Researcher: The surface this antibody Fv covers combines loops, strands and a stretch of helix on a DUF2171 domain-containing protein from Acetobacteraceae.

The target sequence is: MIDKSHIQQGAELASAEGQVLGRVEGVVGDFLSLTRPDGGRAYLPLSALAEDEGLRLTTLMRQDAAVSLLQESPEPGEPGSNALTSS

The starting design is: VH: QVQLVQSGAEVKKPGSSVKVSCKASGGSFSRYYFSWVRQAPGQGLEYLGEVYPIINFKNYNKKFKGRVTITADKSTSTAYMELSSLRSEDTAVYYCARNTRGGGGDGISIDYWGQGTMVTVSS VL: DVVMTQSPLSLPVTLGQPASISCRSSQSLVNAAGFNNLNWFQQRPGQSPRRLIYKASTRDSGVPDRFSGSGSGTDFTLKISRVEAEDVGVYYCMQSLQVPFTFGQGTKLEIK

Predicted structure:
């Protein structure tokens, strides 16, 4: 699990192959809050993030899989959100 | 060290199906993509599709969508590829391959290959 | 799909001499992080492919330093500074920017 204290507002979020997913707004519970390139707010489980540090965050999966995990609210129980808690 | 061990060679008749297994050891399974790539005799490499086991997410090369089913069993660290409605042109060596995990700026690549499984389709 | 085009397709080389293989993609392979999603594999006779280079120029662990990769965007090159007998085989470039992954046609390297 990525260290929440190392998540910086304004960081760029990219997929594993380097496609831009959005800009980090912050953390809400166990979710990364981000603004998508189209301006919409979205939430990604923190467990989908690589354990890297810095101003660029990367997901563990490709863009299409990462998008499939995006939620419109920071609530557990969305499809796929809990599958990532096991290592 | 990571090792991908595939099931043995198969001889099949046209119209039948084949299911090839790929057991991963020496590394994490569920958080890596596993891809399937084939090579017809004397030919180059052709990507079939992939699975991301932790969330059961799949991609298929549209050339094969409808005939290829790719699955994973996290409890046995094994990926599977099933090809249906076999034709003679499906005769090839089928490889499983592990994609690199994202993060650290390394992107996606293929870092390990299985030994290959020869599938022969003949009447 | 991204089309990958290799040249030459056949490459006879004298032992100890350099070899160079070109790979071109139908679109840029540069991602948002600024690296190129271009990979090189070696397939020795009768063997599975082995990764040599990823990110266009990063040598994989255990790959001899006589192998180097260069290029960016749509044009890429694999170089072998001094060909050895063990280098015989087929070399493939592959883009990993988007699914489906696509390969060049292969370059068969032979000792003449």
């Amino acid at each position: 699990m990525i260290d929440k204290s190392h998540i910086q507002q304004g960081a760029e979020l990219a997929s594993a192959e380097g496609q831009v997913l959005g800009r980090v707004e912050g953390v809400v519970g166990d979710f990364l809050s981000l603004t998508r390139p189209d301006g919409g707010r979205a939430y990604l489980p923190l467990s989908a993030l690589a354990e890297d540090e810095g101003l660029r965050l990367t997901t563990l999966m490709r863009q299409d899989a990462a998008v499939s995990l995006l939620q419109e609210s920071p609530e557990p129980g969305e499809p796929g959100s809990n599958a990532l808690t096991s290592s | 060290q990571v090792q991908l061990v595939q099931s043995g060679a198969e001889v099949k008749k046209p119209g039948s199906s084949v299911k090839v297994s790929c057991k991963a050891s020496g590394g994490s399974f569920s958080r890596y993509y596993f891809s399937w790539v084939r090579q017809a005799p004397g030919q180059g490499l052709e990507y079939l599709g992939e699975v991301y086991p932790i969330i059961n997410f799949k991609n298929y090369n549209k050339k094969f969508k409808g005939r290829v089913t790719i699955t994973a069993d996290k409890s046995t660290s094994t990926a599977y590829m099933e090809l249906s409605s076999l034709r003679s042109e499906d005769t090839a060596v089928y490889y499983c391959a592990r994609n690199t995990r994202g993060g650290g700026g390394d992107g996606i690549s293929i870092d390990y290959w299985g030994q290959g499984t020869m599938v022969t389709v003949s009447s | 799909d991204v089309v990958m085009t290799q040249s030459p397709l056949s490459l006879p080389v004298t032992l100890g001499q350099p070899a160079s293989i070109s790979c071109r993609s139908s679109q840029s392979l540069v991602n948002a992080a600024g690296f190129n999603n271009l990979n090189w594999f070696q397939q020795r006779p009768g063997q599975s492919p082995r990764r040599l280079i990823y990110k266009a120029s990063t040598r994989d662990s255990g790959v001899p330093d006589r192998f180097s990769g260069s290029g960016s965007g749509t044009d890429f090159t694999l170089k072998i500074s001094r060909v050895e007998a063990e280098d015989v085989g087929v070399y493939y470039c592959m883009q990993s920017l988007q699914v489906p992954f696509t390969f060049g046609q292969g370059t068969k390297l032979e000792i003449k």

Where do they meet?

Modeller: The heavy chain, HC, covers target Leu60 through Leu69 and Leu84. The light chain, LC, meets target Glu17 and Gly18, and both chains touch target Arg62. Binder residues carry HC or LC, all others belong to the target, and numbering is sequential along each chain. Every structure and outcome here is predicted, not measured.

Researcher: HC Tyr33 touches Met61 and Arg62, HC Phe57 lies against Asp64, Ala65 and Ser68, and LC Ala32 shares a backbone hydrogen bond with Gly18. Are HC p.Tyr33Trp, HC p.Phe57Trp and LC p.Ala32Leu together positive, negative or null for affinity?

Modeller: Strongly negative, the prediction says. No reliable pose emerges, so contacts cannot show which larger side chain is responsible. The start remains the running best.

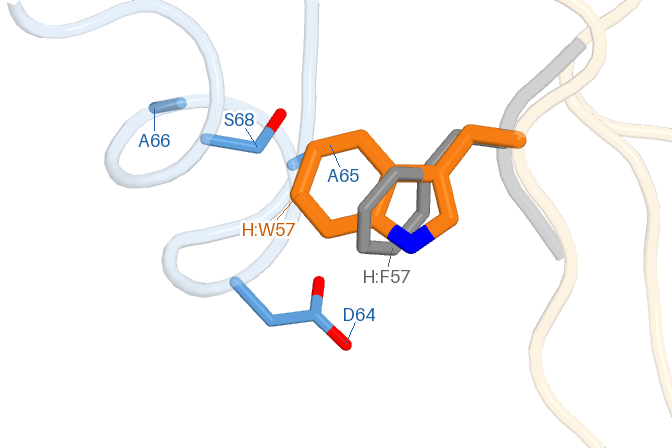
HC p.Phe57Trp overlaid on the earlier pose, with the old side chain gray, the new one orange, and target Asp64, Ala65 and Ser68 blue. Dashes in these pictures mark polar contacts in a single prediction; only those that persist from model to model count as bonds in the text.

Researcher: HC Tyr52 rests on Met61, and HC Gly107 grazes Ala16. True or false: HC p.Tyr52Val with HC p.Gly107Glu would impair recognition.

Modeller: True, predicted recognition suffers badly, with no dependable pose. Losing an aromatic ring or a flexible glycine could each contribute.

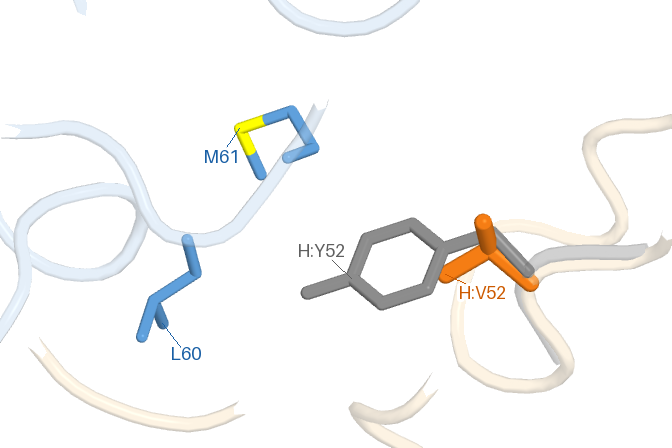
HC p.Tyr52Val overlaid on the earlier pose, beside target Leu60 and Met61.

Researcher: HC Tyr52 meets Met61, HC Asp106 has no steady partner, and LC Asn37 brushes Glu17. Do HC p.Tyr52Phe, HC p.Asp106Gly and LC p.Asn37Gln make the association less stable?

Modeller: No, the modelled association becomes far more stable, making this the running best. HC Phe52 reaches both Leu60 and Met61, while the other two make no lasting contact. A ring without a hydroxyl may suit that greasy patch, though the three mutations share the credit.

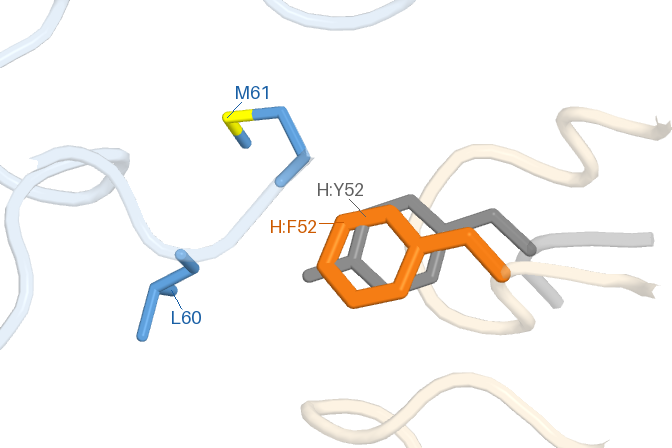
HC p.Tyr52Phe beside target Leu60 and Met61.

Researcher: In that design, HC Phe57 covers Asp64 and Ala65, and HC Asn59 hydrogen-bonds to Asp64. Is HC p.Phe57Leu with HC p.Asn59Arg a gain-of-binding variant?

Modeller: No, it is predicted to lose binding. HC Leu57 hardly reaches Ala65, and HC Arg59 forms a salt bridge with Asp64 but sits against the positive Arg62. Thinner packing and repulsion may outweigh the bridge.

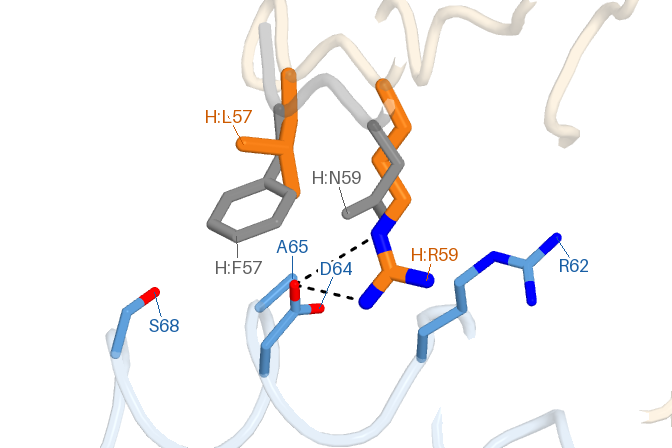
HC p.Asn59Arg and HC p.Phe57Leu near target Arg62, Asp64 and Ala65.

Researcher: HC Gly105 skims Ser15, Ala16, Gly18 and Thr58, and LC Asn31 hydrogen-bonds to the Glu17 backbone. Are HC p.Gly105Glu and LC p.Asn31Lys likely to make the binder stickier?

Modeller: No, it is expected to be much less sticky. HC Glu105 finds no steady partner, LC Lys31 lies against Gln19, and the light chain's bonds to Glu17 and Gly18 disappear, probably loosening that loop.

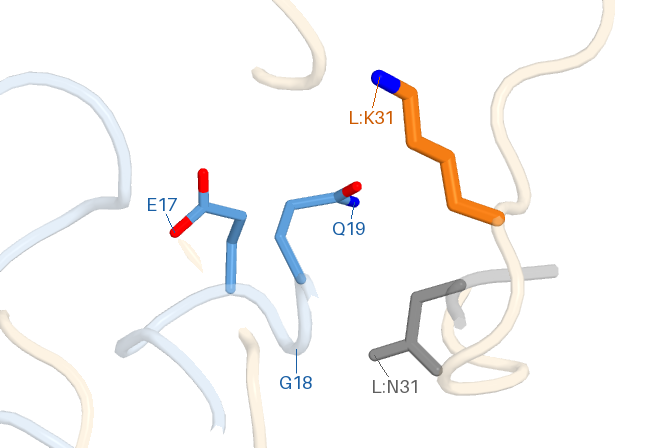
LC p.Asn31Lys beside target Glu17, Gly18 and Gln19.

Researcher: HC Gly103 grazes Asp52, and LC Ala32 has its backbone bond to Gly18. With HC p.Gly103His and LC p.Ala32Ile, would the binder hold on more firmly?

Modeller: No, the computed hold is about as firm, so the running best stays. HC His103 meets Asp52, and LC Ile32 keeps the bond while touching Glu12, Gln19 and Val20. HC Arg101 loses its packing, however, which may cancel those gains.

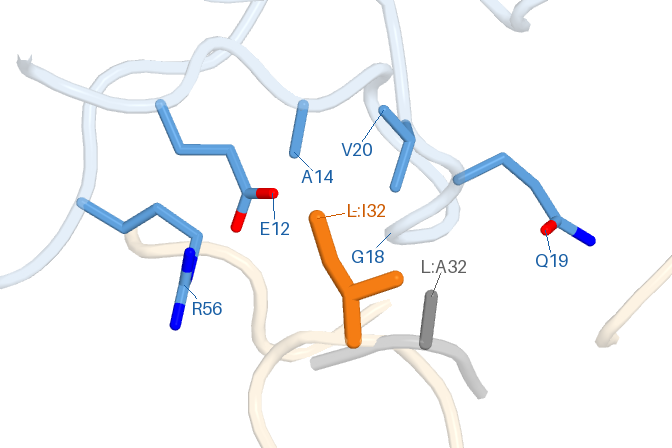
LC p.Ala32Ile among target Glu12, Gly18, Gln19 and Val20.

Researcher: HC Phe57 sits on Asp64 and Ala65, and HC Arg101 on Ala16 and Leu60. How would you rate HC p.Phe57Lys with HC p.Arg101Trp for affinity?

Modeller: Negative, by prediction. HC Lys57 makes a salt bridge with Asp64, and HC Trp101 contacts Ala50 and Leu60. But HC Asn59 loses its bond to Asp64 and HC Ile55 leaves Leu69, suggesting a poorer fit along the helix.

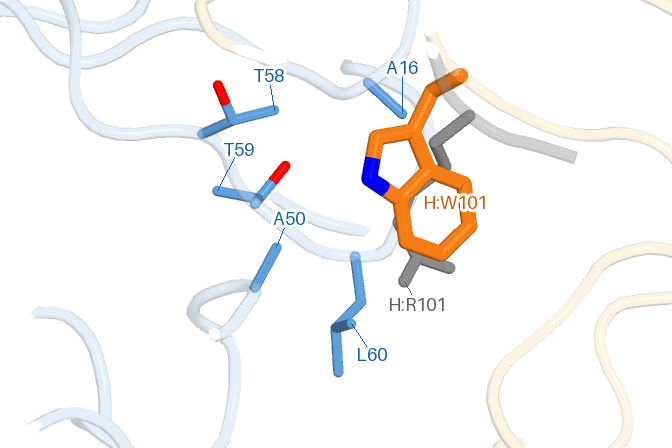
HC p.Arg101Trp near target Ala16, Ala50 and Leu60.

Researcher: HC Ile54 leans on Leu84, and HC Phe57 on Asp64 and Ala65. Is it true that HC p.Ile54Leu with HC p.Phe57Trp would impair recognition?

Modeller: Not true; predicted recognition improves, and this becomes the running best. HC Leu54 keeps Leu84, while HC Trp57 spans Asp64, Ala65 and Ser68 and hydrogen-bonds to Asp64. An indole offers both a broad face and a hydrogen-bond donor, which plausibly suits the helix, though neither mutation is tested alone.

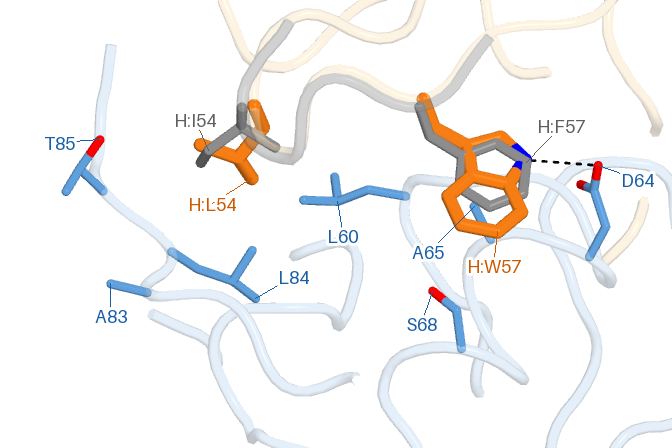
HC p.Phe57Trp and HC p.Ile54Leu with target Asp64, Ala65, Ser68 and Leu84.

Researcher: HC Gly105 now skims Ser15 through Gly18, Arg56 and Thr58, and LC Phe101 presses on Arg62. Do HC p.Gly105Ala and LC p.Phe101Leu destabilize the association?

Modeller: No, it is modelled as more stable, and both mutations join the running best. Each new side chain touches only lightly, HC Ala105 around Gly18 and Thr58, and LC Leu101 at Arg62. LC Asn31 gains packing against Gly18, but HC Ile108 loses Ala16 and Arg62, so the contacts do not readily explain the gain.

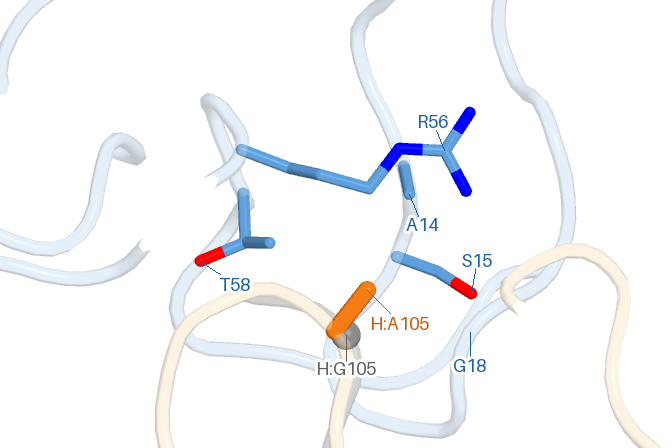
HC p.Gly105Ala near target Ala14, Gly18, Arg56 and Thr58.

Researcher: HC Trp57 covers the helix. HC Arg101 now touches Ala16 and Leu60, forms a salt bridge with Asp52, and hydrogen-bonds to Thr58 and the Thr59 backbone. Should HC p.Trp57Ala with HC p.Arg101Phe count as a gain of binding?

Modeller: No, predicted binding falls. HC Ala57 only brushes Ala65, and HC Leu54 and HC Ile55 lose Leu84. HC Phe101 meets Ala50 and Leu60, but its ring cannot supply arginine's polar bonds. Either mutation could account for the drop.

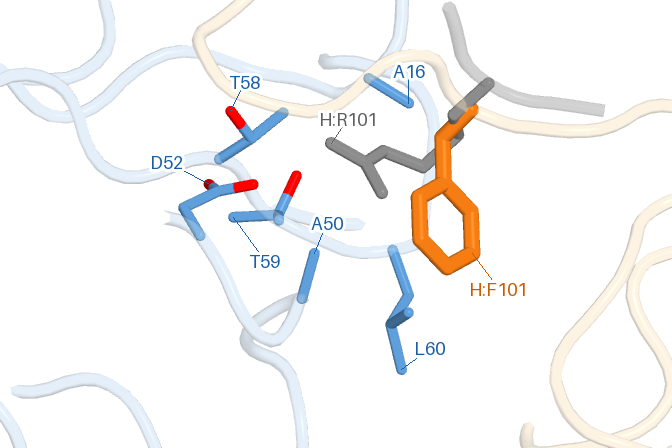
HC p.Arg101Phe among target Ala50, Asp52, Thr58 and Leu60.

Researcher: HC Asn99 and LC Leu101 graze Arg62, and HC Gly104 skims Asp52, Gly54, Arg56 and Thr58. Would HC p.Asn99Leu, HC p.Gly104Arg and LC p.Leu101Tyr make it stickier?

Modeller: No, less sticky in the prediction. HC Leu99 still only grazes Arg62, LC Tyr101 hydrogen-bonds to it, and HC Arg104 rests on Glu53. HC Arg101 loses Ala16, perhaps reflecting a disturbed CDR-H3 loop, but the contacts give no clear cause.

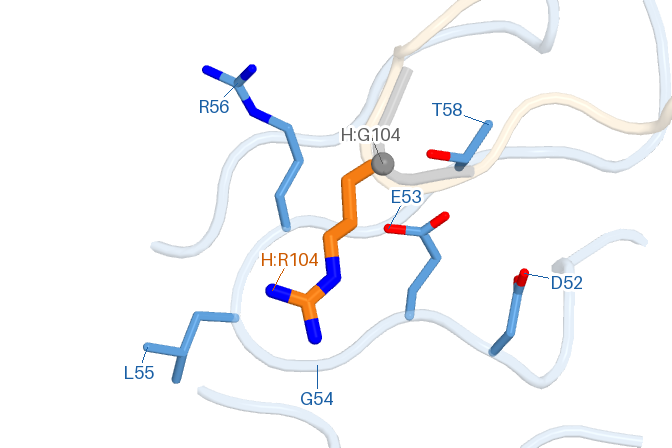
HC p.Gly104Arg near target Asp52, Glu53 and Arg56.

Researcher: HC Leu54 lies against Leu84, and LC Ser96 lightly touches Glu17 and Arg62. Given HC p.Leu54Ile and LC p.Ser96Gly, would the hold be firmer?

Modeller: No, the computed hold is far weaker. HC Ile54 scarcely reaches Leu84, LC Gly96 has no steady contact, and LC Asn31 and LC Ala32 lose their grip on Gly18. Since earlier running bests carry HC Ile54, the serine may matter as a support for the light-chain loops.

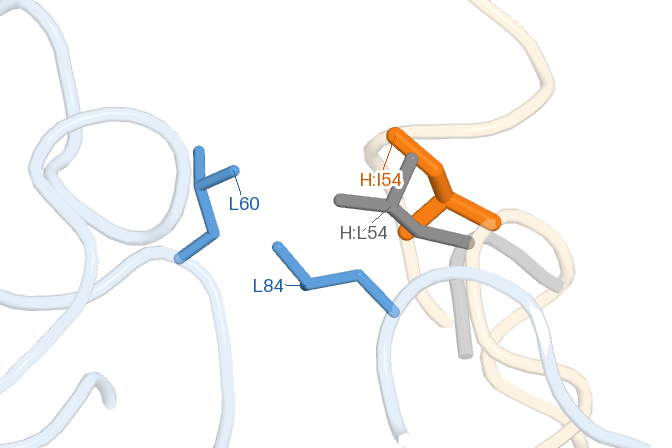
HC p.Leu54Ile beside target Leu60 and Leu84.

Researcher: HC Arg31 forms a salt bridge with Glu51 and touches Leu60. HC Ala105 skims Ala14, Gly18, Arg56 and Thr58, and LC Gln37 brushes Glu17. Are HC p.Arg31Gln, HC p.Ala105Tyr and LC p.Gln37His positive, negative or null?

Modeller: Strongly negative for predicted affinity, and the pose changes. HC Gln31 lands on Ala65, HC Tyr105 on Arg36 and Val67, and LC His37 on Glu72. The lost bridge, or a bulky ring in close quarters, may disfavor the original placement.

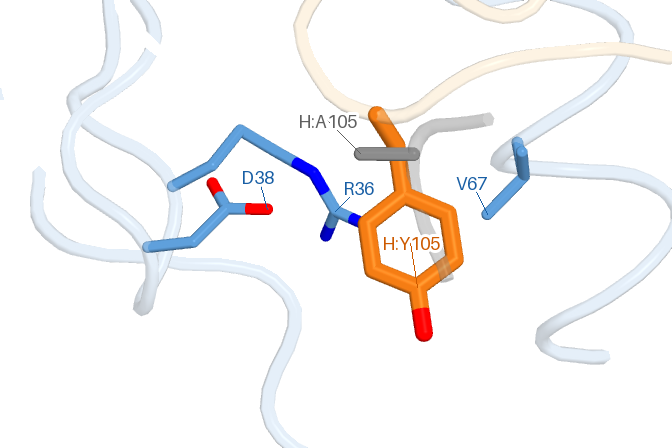
HC p.Ala105Tyr near target Arg36, Asp38 and Val67, with the old binder overlaid on the new pose.

Researcher: HC Arg31 engages Glu51 and Leu60, and HC Phe52 covers Leu60 and Met61. HC p.Arg31Gln with HC p.Phe52Pro would impair recognition: true or false?

Modeller: True, modelled recognition is severely impaired. Without a trustworthy pose, I can only infer a cost from removing the charge and the ring, or from proline constraining the backbone.

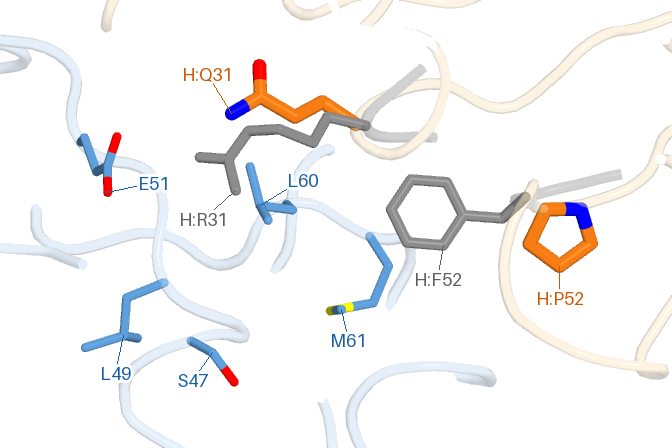
HC p.Arg31Gln and HC p.Phe52Pro overlaid on the earlier pose, near target Glu51, Leu60 and Met61.

Researcher: HC Tyr33 lies on Met61 and Arg62, hydrogen-bonding to the latter's backbone. LC Ala33 touches Arg56, and LC Gln37 grazes Glu17. Do HC p.Tyr33Asp, LC p.Ala33Glu and LC p.Gln37Asn make the association less stable?

Modeller: Yes, much less stable by prediction. LC Glu33 gains a salt bridge with Arg56 and LC Asn37 bonds to the Glu17 backbone, but HC Asp33 makes no lasting contact. Losing the tyrosine probably outweighs both additions.

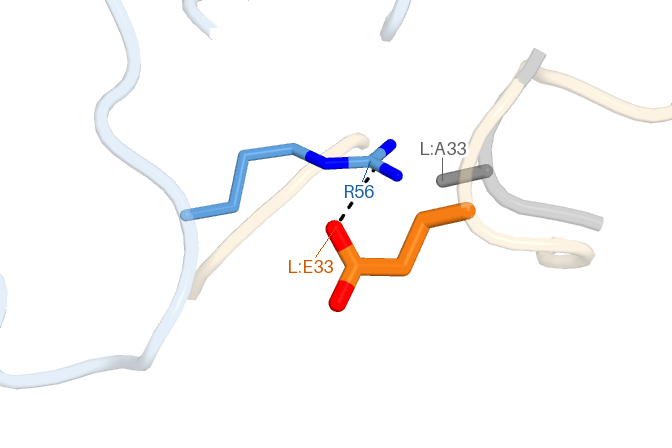
LC p.Ala33Glu beside target Arg56.

Researcher: HC Trp57 bonds to Asp64 and covers Ala65 and Ser68, while LC Asn31 bonds to the Glu17 backbone and touches Gly18. Is HC p.Trp57Arg with LC p.Asn31Pro a gain-of-binding variant?

Modeller: No, it is expected to lose binding. HC Arg57 pairs with the charge of Asp64 but gives up Ser68, and LC Pro31 keeps Gly18 without the Glu17 bond. Both losses may contribute.

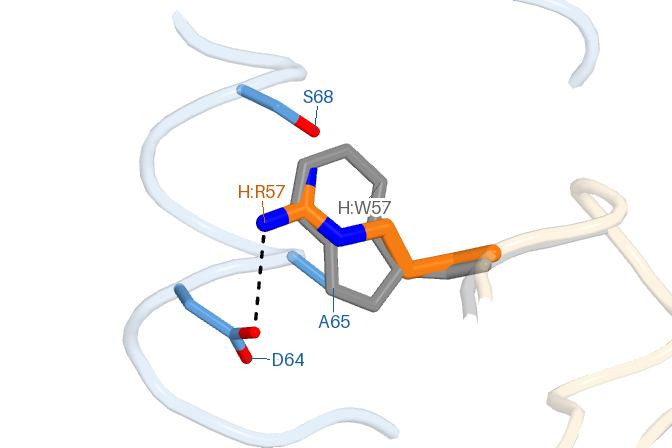
HC p.Trp57Arg beside target Asp64, Ala65 and Ser68.

Researcher: Which design ranks highest overall?

Modeller: The one carrying HC p.Tyr52Phe, HC p.Ile54Leu, HC p.Phe57Trp, HC p.Gly105Ala, HC p.Asp106Gly, LC p.Asn37Gln and LC p.Phe101Leu. It ranks far above the start, with a confidently predicted interface.

Its sequence is: VH: QVQLVQSGAEVKKPGSSVKVSCKASGGSFSRYYFSWVRQAPGQGLEYLGEVFPLINWKNYNKKFKGRVTITADKSTSTAYMELSSLRSEDTAVYYCARNTRGGGAGGISIDYWGQGTMVTVSS VL: DVVMTQSPLSLPVTLGQPASISCRSSQSLVNAAGFNQLNWFQQRPGQSPRRLIYKASTRDSGVPDRFSGSGSGTDFTLKISRVEAEDVGVYYCMQSLQVPLTFGQGTKLEIK

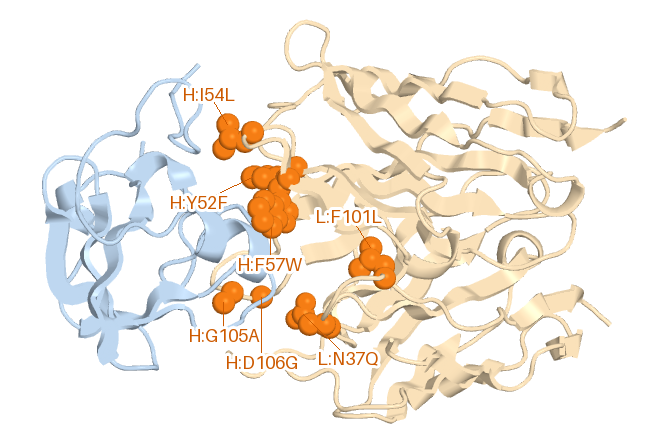
The whole final complex, with the target pale blue, the binder pale orange, and side chains that differ from the start as orange spheres.

Researcher: So what does this target want from a binder?

Modeller: The mutations come in groups, so individual preferences are inferred. The predictions favor aromatic rings across the center: HC Tyr33 on Met61 and Arg62, HC Phe52 on Leu60 and Met61, and HC Trp57 on the helix at Asp64. Aliphatic HC Leu54 and HC Ile55 cover Leu84.

Around that core they favor matched polar partners: HC Arg31 with Glu51, HC Glu50 with Arg62, HC Asn59 with Asp64, and HC Arg101 with Asp52. LC Asn31 and LC Ala32 hold the backbone of Glu17 and Gly18.

They disfavor designs that remove those rings, put large side chains at HC 104 or HC 105, or replace LC Ser96 with glycine. Above all, they argue against trading a ring for a salt bridge, since every design making that exchange ranks below the running best.